The site on this thioredoxin family protein from Pseudomonadota poses a problem of mixed chemistry. A few nonpolar side chains lie among the glutamates of a helical stretch and beside a loop bearing arginine and histidine, so an antibody Fv must fit a surface where much of what it covers would rather stay in water.

The target sequence: MNVRIIATHDCSHYRNLERELKDLAVVYEVLFVEDHPEIVERYSIRHSPSLVVDDEVVFRRQPTEDELRALFKRS

The starting Fv: VH: EVTLKESGPALVKPTQTLTLTCTFSGFSLSTEGMSVGWIRQPPGKALEWLANIYWNDNKKYNPSLKNRLTISKDTSKNQVVLTMTNMDPVDTATYYCARGKGMRTSVWGQGTMVTVSS VL: DIQMTQSPSSLSASVGDRVTITCLASEDVFILLAWYQQKPGKAPKLLIYATKSLESGVPSRFSGSGSGTDYTLTISSLQPEDFATYYCQQSDFMLYTFGGGTKVEIK

This is the structural model for those sequences.
Amino acid sequence: MNVRIIATHDCSHYRNLERELKDLAVVYEVLFVEDHPEIVERYSIRHSPSLVVDDEVVFRRQPTEDELRALFKRS
Amino acid sequence: EVTLKESGPALVKPTQTLTLTCTFSGFSLSTEGMSVGWIRQPPGKALEWLANIYWNDNKKYNPSLKNRLTISKDTSKNQVVLTMTNMDPVDTATYYCARGKGMRTSVWGQGTMVTVSS
Amino acid sequence: DIQMTQSPSSLSASVGDRVTITCLASEDVFILLAWYQQKPGKAPKLLIYATKSLESGVPSRFSGSGSGTDYTLTISSLQPEDFATYYCQQSDFMLYTFGGGTKVEIK
Repeated sequence: MNVRIIATHDCSHYRNLERELKDLAVVYEVLFVEDHPEIVERYSIRHSPSLVVDDEVVFRRQPTEDELRALFKRS
Repeated sequence: EVTLKESGPALVKPTQTLTLTCTFSGFSLSTEGMSVGWIRQPPGKALEWLANIYWNDNKKYNPSLKNRLTISKDTSKNQVVLTMTNMDPVDTATYYCARGKGMRTSVWGQGTMVTVSS
Repeated sequence: DIQMTQSPSSLSASVGDRVTITCLASEDVFILLAWYQQKPGKAPKLLIYATKSLESGVPSRFSGSGSGTDYTLTISSLQPEDFATYYCQQSDFMLYTFGGGTKVEIK
């Protein structure tokens, strides 16, 4: 499972998303729009944070804890 | 230190093909995230983007000009080449090449003036 | 094609003034907005990328803001070396469009 947080440097919410993924023991990476403009094109990113799993954008916003549990629970 | 320099003819006749070479140093176009682009500026007018070529050989062209433009690179020579077909007097401009890194078009050449006239 | 409308096209200001330049995109460009400074006879110089990120060596009196379609460059206290033409540039979908420019002149 490849999990990526797409964020801007100024976005404070991606750090909360990191904390929630760590609490779920999910391995992830953070890609910043400022360093990777190609990811904005590839995934049609319009919001920070966005969450990408196995090359699919699963959230184009900060997900709730319940949404994250539903996504990664039993997977 | 990153530098770029444009070279090519100063004068081109209408209908001819313009070929410009950007020779650069201080970076490699094979490095992830790097790009070289071309921008022109008619005298007294605004900047106009022409084309970019990326480290992974992806190419992007200004849609209004894409049928006239071809961009290529020779990474071993640190060169990027732009060709523009069917030149017209309205194409008279200073032509710049510039290095992109991620979203930043951070280092520009000094530019070369190209005049299109009979 | 994303159009960039830059305003004003020119302005006159004094040293020490706060200067604001606006760029309006015809559609959302999601922070993919840069600002350049150009002096006569010189190549453009990058000031700001990704809406508000300051390029290395650029004085802190320059700042950027905006989102969606509306973007602003601010010079908090204009200096003699800041009299130049300023351009915005969007790069959404890795296709680039410059604004028409704003000439900042001494009053």

Every structure and binding effect described here is a computational prediction, with no measurement behind it. Residues are numbered sequentially along each chain, not by an antibody scheme. Each design is made from the incumbent, the best so far, and compared with it.

The first mutation is light-chain Phe30Trp in CDR-L1, where the phenylalanine lies against target Val33, Val40, Ile45, Arg46 and His47. Set against the starting Fv, the variant is predicted to be a far stronger binder, and it becomes the incumbent. Tryptophan keeps those contacts, reaches target Thr8 and hydrogen-bonds to the Arg46 backbone. The larger indole probably fills the space between helix and loop more completely.

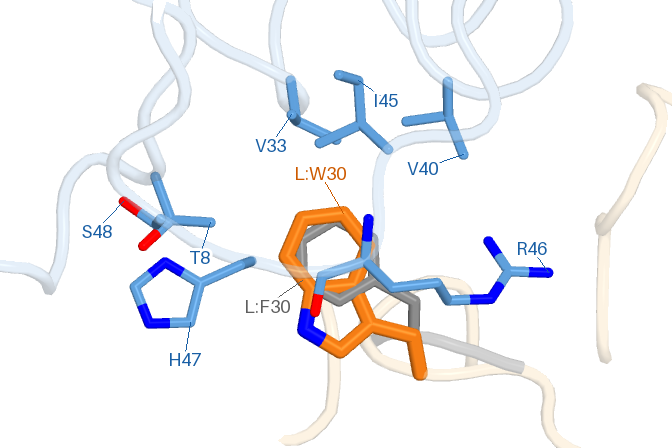
Light-chain Phe30Trp, with the old side chain gray, the new one orange, and target residues including Thr8, Val33 and Arg46 blue. The close-ups each come from a single predicted structure, whose polar contacts are dashed; the discussion ignores those that don't recur across predictions.

Heavy-chain Met103Ile alters a CDR-H3 residue that touches target Val33, Glu34 and Pro37 and shares a backbone-to-backbone hydrogen bond with Glu34. In this binder, the mutation has essentially no effect on predicted binding and is not kept. Isoleucine retains the hydrogen bond and the packing on Glu34 and Pro37 but loses Val33, while light-chain Tyr49 leaves Glu34. Either aliphatic side chain seems adequate.

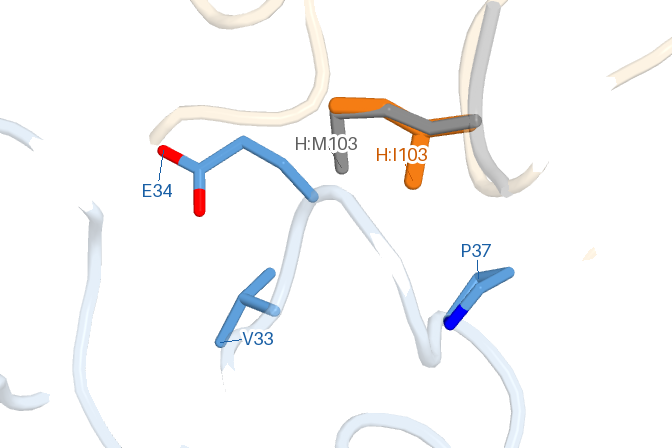
Heavy-chain Met103Ile beside target Val33, Glu34 and Pro37.

In CDR-L3, light-chain Met94Trp replaces a methionine resting on target Glu38. The calculation suggests much poorer binding, so methionine stays. The tryptophan sits on target Glu41 and makes a backbone hydrogen bond to it. Although new contacts form elsewhere, light-chain Trp30 loses its hydrogen bond, and light-chain Tyr49 and Ala50 leave target Glu34. The rigid ring appears to shift the whole interface.

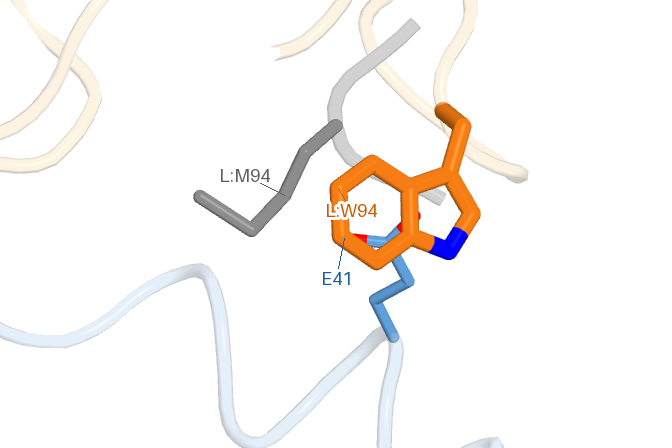
Light-chain Met94Trp near target Glu41, with the old binder laid onto the new pose.

Light-chain Trp30Asp puts a carboxylate where the indole spans the target from Thr8 and Val33 to the Arg46 loop. The variant is predicted to be a far weaker binder than the incumbent and is dropped. No reliable bound arrangement emerges, plausibly because aspartate surrenders the packing and brings negative charge to an already acidic site.

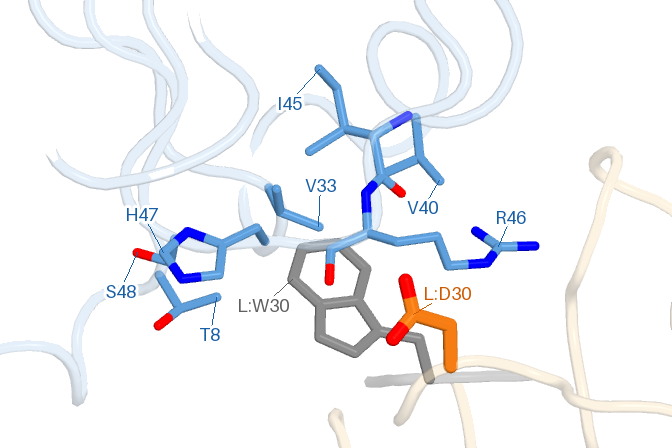
Light-chain Trp30Asp laid onto the earlier pose, among target residues including Val33, Val40 and Arg46.

Heavy-chain Trp55His changes a CDR-H2 residue that only grazes target Glu38. Introducing it leaves modelled binding about the same, and the incumbent stands. Histidine makes no persistent target contact, which suggests that the tryptophan contributes little.

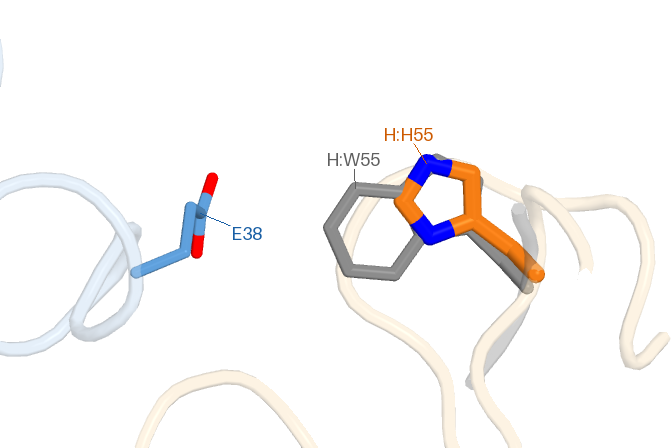
Heavy-chain Trp55His and target Glu38.

Light-chain Phe93Arg replaces a CDR-L3 ring in marginal contact with target Glu41. The prediction is for better binding, and this design becomes the incumbent. Arginine also just brushes Glu41, so the contacts do not explain the gain. One possibility is that the benefit comes from removing an aromatic ring with little to pack against.

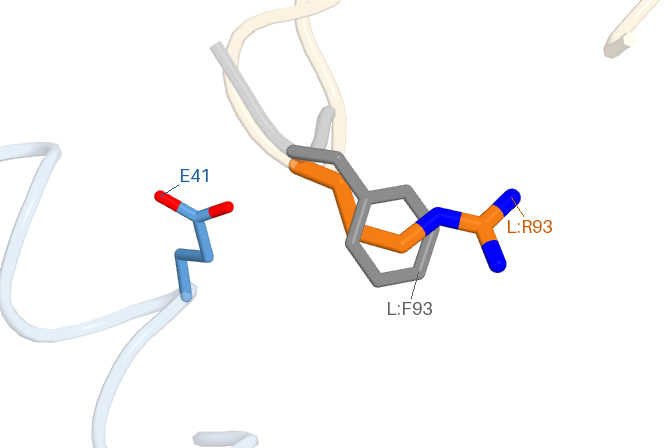
Light-chain Phe93Arg beside target Glu41.

Light-chain Val29Ile/Leu32Phe changes CDR-L1 on both sides of its tryptophan. The valine has no stable target contact, and the leucine skims target Val33, Val40 and Arg46. Against the incumbent, this variant is computed to be a stronger binder, and both mutations carry forward. Phe32 packs on target Val33 and Val40, while Ile29 lightly touches target Arg46. Light-chain Asp28 gains a backbone hydrogen bond to that arginine, but light-chain Trp30 loses its own, along with its Val40 contact, and light-chain Ile31 leaves Val33. Heavy-chain Glu32 also comes near the like charge of target Glu38. Better coverage of the valines may outweigh these costs, though neither mutation can be credited alone.

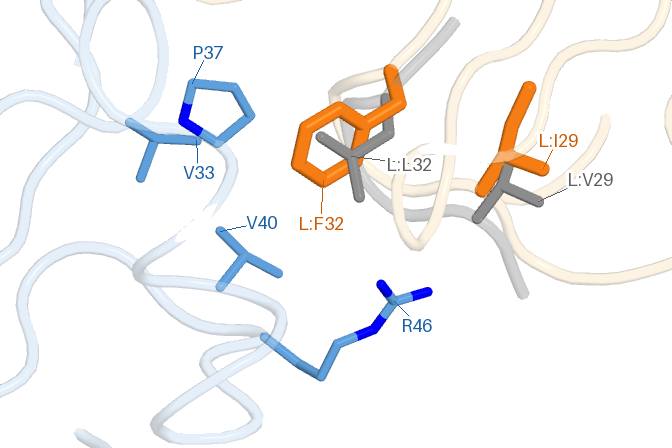
Light-chain Val29Ile/Leu32Phe with target Val33, Pro37, Val40 and Arg46.

Light-chain Tyr49Arg places a positive charge at a framework position whose ring lies against target Glu34. In this binder, the mutation severely impairs predicted binding and is discarded. A salt bridge might seem available, yet the complex cannot be modelled with confidence. The tyrosine probably supplies a flat packing surface that a flexible arginine cannot replace.

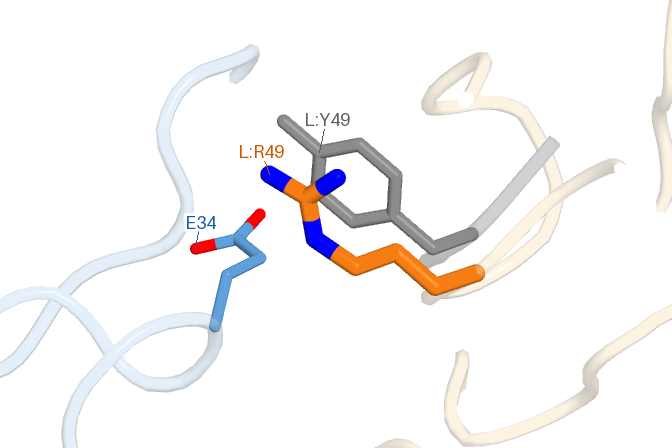
Light-chain Tyr49Arg and target Glu34.

Heavy-chain Met103His returns to the methionine that now packs on target Glu34 and hydrogen-bonds to its backbone. Modelling suggests poorer binding, so methionine remains. Histidine keeps both interactions and adds target Pro37. However, light-chain Ile31 moves from target Thr8 to Glu34, light-chain Tyr49 leaves Glu34, and light-chain Asp28 loses its hydrogen bond. A polar ring may fit less comfortably here than an aliphatic chain, unsettling the light-chain contacts.

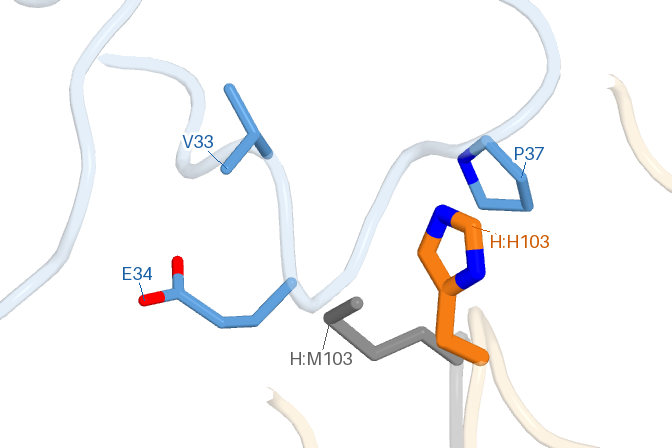
Heavy-chain Met103His beside target Val33, Glu34 and Pro37.

Light-chain Trp30Tyr exchanges one aromatic for another where the indole touches target Thr8, Val33, Ile45, Arg46 and His47. The variant is expected to be a much weaker binder than the incumbent, which stays. Tyrosine holds only Arg46. Among other shifts, light-chain Asp28 loses its hydrogen bond and light-chain Arg93 approaches the like charge of target Arg46. A single ring with a polar tip apparently cannot cover this patch as the indole does.

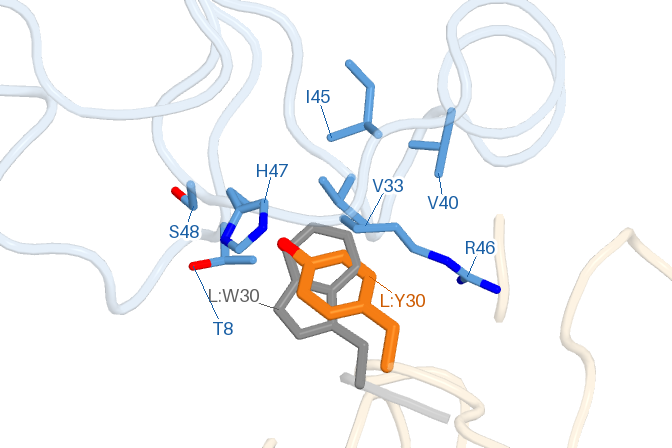
Light-chain Trp30Tyr among target residues including Thr8, Val33, Ile45, Arg46 and His47.

Light-chain Ile29Leu moves the branch point of a side chain at the fringe of target Arg46. The mutation has no appreciable effect on computed binding and is not adopted. Leucine makes the same glancing contact, and light-chain Ile31 regains target Val33. The exact shape seems to matter little here.

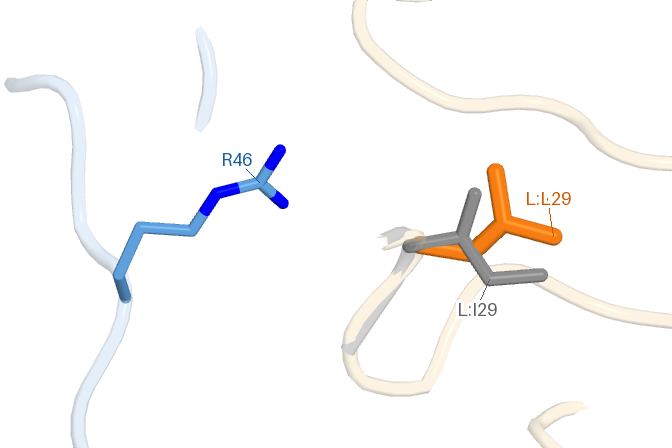
Light-chain Ile29Leu near target Arg46.

Heavy-chain Trp55Tyr/Met103Ile changes both the tryptophan, now packed on target Glu38, and the methionine on target Glu34. The calculation suggests roughly unchanged binding, and the incumbent holds. Tyrosine scarcely reaches Glu38, isoleucine keeps the Glu34 interactions and adds target Pro37, and light-chain Tyr49 again leaves Glu34. These look like minor exchanges around a preserved backbone hydrogen bond.

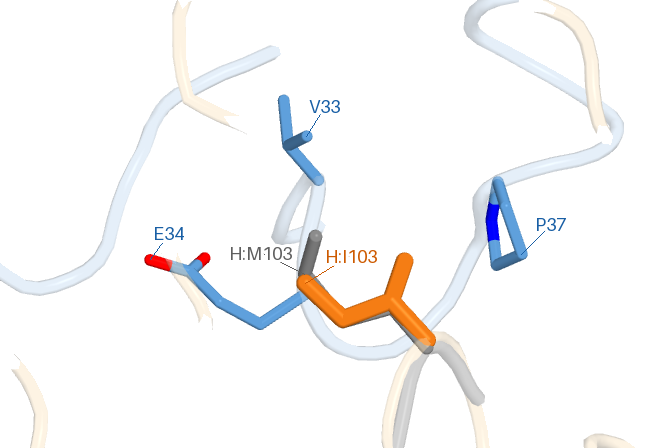
Heavy-chain Met103Ile, from the paired mutations, with target Val33, Glu34 and Pro37.

Light-chain Ile31Thr/Met94Asn introduces polar side chains where isoleucine touches target Thr8 and methionine lies across target Pro37, Glu38 and Glu41. Compared with the incumbent, the variant is predicted to bind far more weakly and is set aside. It has no dependable placement on the target. Lost nonpolar packing is a likely cause, but the two mutations' effects cannot be separated.

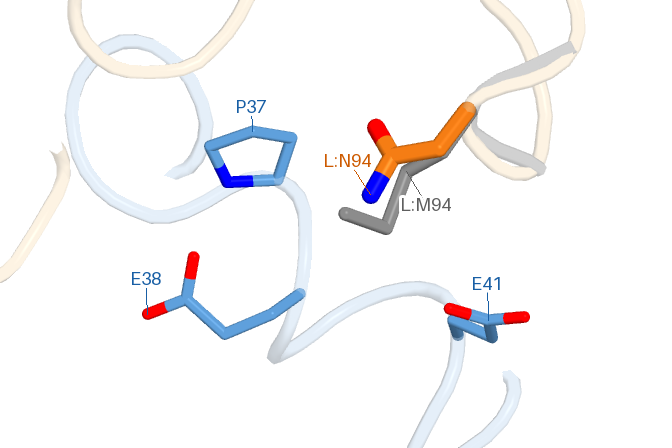
Light-chain Met94Asn laid onto the earlier pose, with target Pro37, Glu38 and Glu41.

Light-chain Arg93Gly removes the side chain from a residue that just meets target Glu41. Introduced here, it leaves predicted binding about level, so arginine is retained. Glycine stays in slight contact with Glu41, light-chain Trp30 regains target Val40, and light-chain Asp28 loses its hydrogen bond. The earlier gain therefore probably owes more to losing phenylalanine than to adding charge.

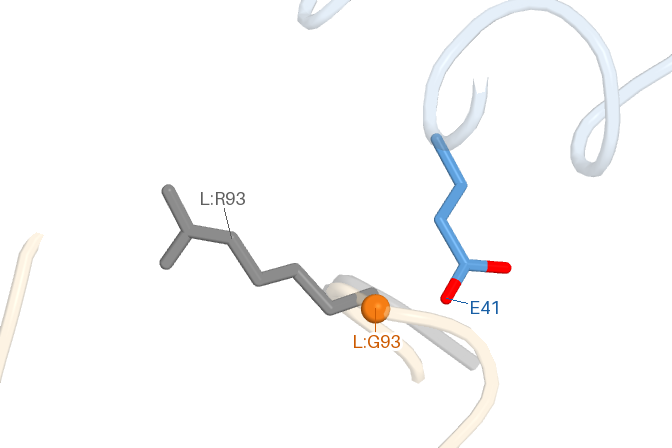
Light-chain Arg93Gly beside target Glu41.

Heavy-chain Trp55Tyr, on its own, replaces the indole lying against target Glu38. Modelling points to essentially unchanged binding, and the incumbent is kept. Tyrosine makes only a faint contact with Glu38, consistent with a peripheral, tolerant position.

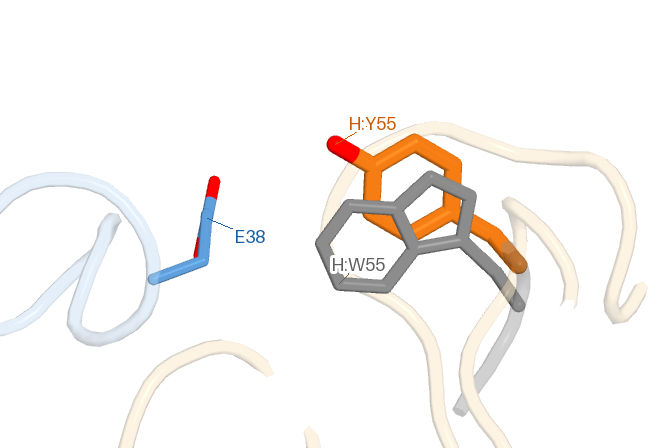
Heavy-chain Trp55Tyr and target Glu38.

The best design overall carries light-chain Val29Ile/Phe30Trp/Leu32Phe/Phe93Arg and is predicted to bind far better than the start: VH: EVTLKESGPALVKPTQTLTLTCTFSGFSLSTEGMSVGWIRQPPGKALEWLANIYWNDNKKYNPSLKNRLTISKDTSKNQVVLTMTNMDPVDTATYYCARGKGMRTSVWGQGTMVTVSS VL: DIQMTQSPSSLSASVGDRVTITCLASEDIWIFLAWYQQKPGKAPKLLIYATKSLESGVPSRFSGSGSGTDYTLTISSLQPEDFATYYCQQSDRMLYTFGGGTKVEIK

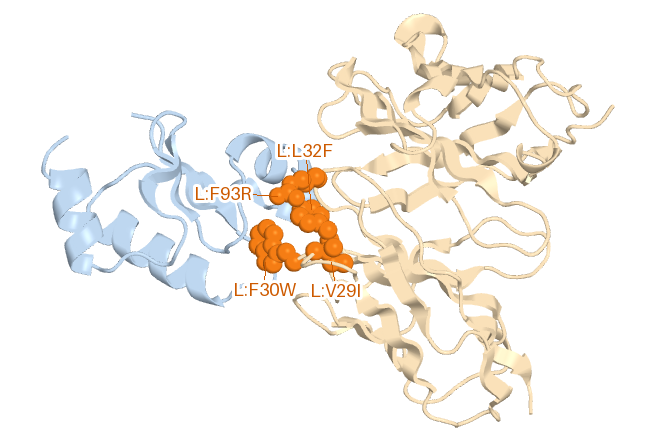
The whole final complex, with the target pale blue, the binder pale orange, and side chains that differ from the start as orange spheres.

The predictions favor a binder that covers the target's nonpolar patch with CDR-L1. Light-chain position 30 wants tryptophan, reaching target Thr8, Val33, Ile45, Arg46 and His47, and light-chain Phe32, favored together with Ile29, covers target Val33 and Val40. Along the acidic helix, the preferred side chains pack against the glutamates: light-chain Tyr49 and a methionine or isoleucine at heavy-chain 103 on target Glu34, and the flexible light-chain Met94 across target Pro37, Glu38 and Glu41. Salt bridges join heavy-chain Lys60 to target Glu41, light-chain Lys52 to target Asp10, and light-chain Asp92 to target Arg46, though no mutation tests their worth.

Heavy-chain 55 tolerates other rings, and light-chain 93 accepts arginine or glycine, with phenylalanine less favored. The predictions argue against a smaller or charged residue at light-chain 30, arginine at light-chain 49, a bulky ring at light-chain 94, histidine at heavy-chain 103, and making light-chain 31 and 94 polar together.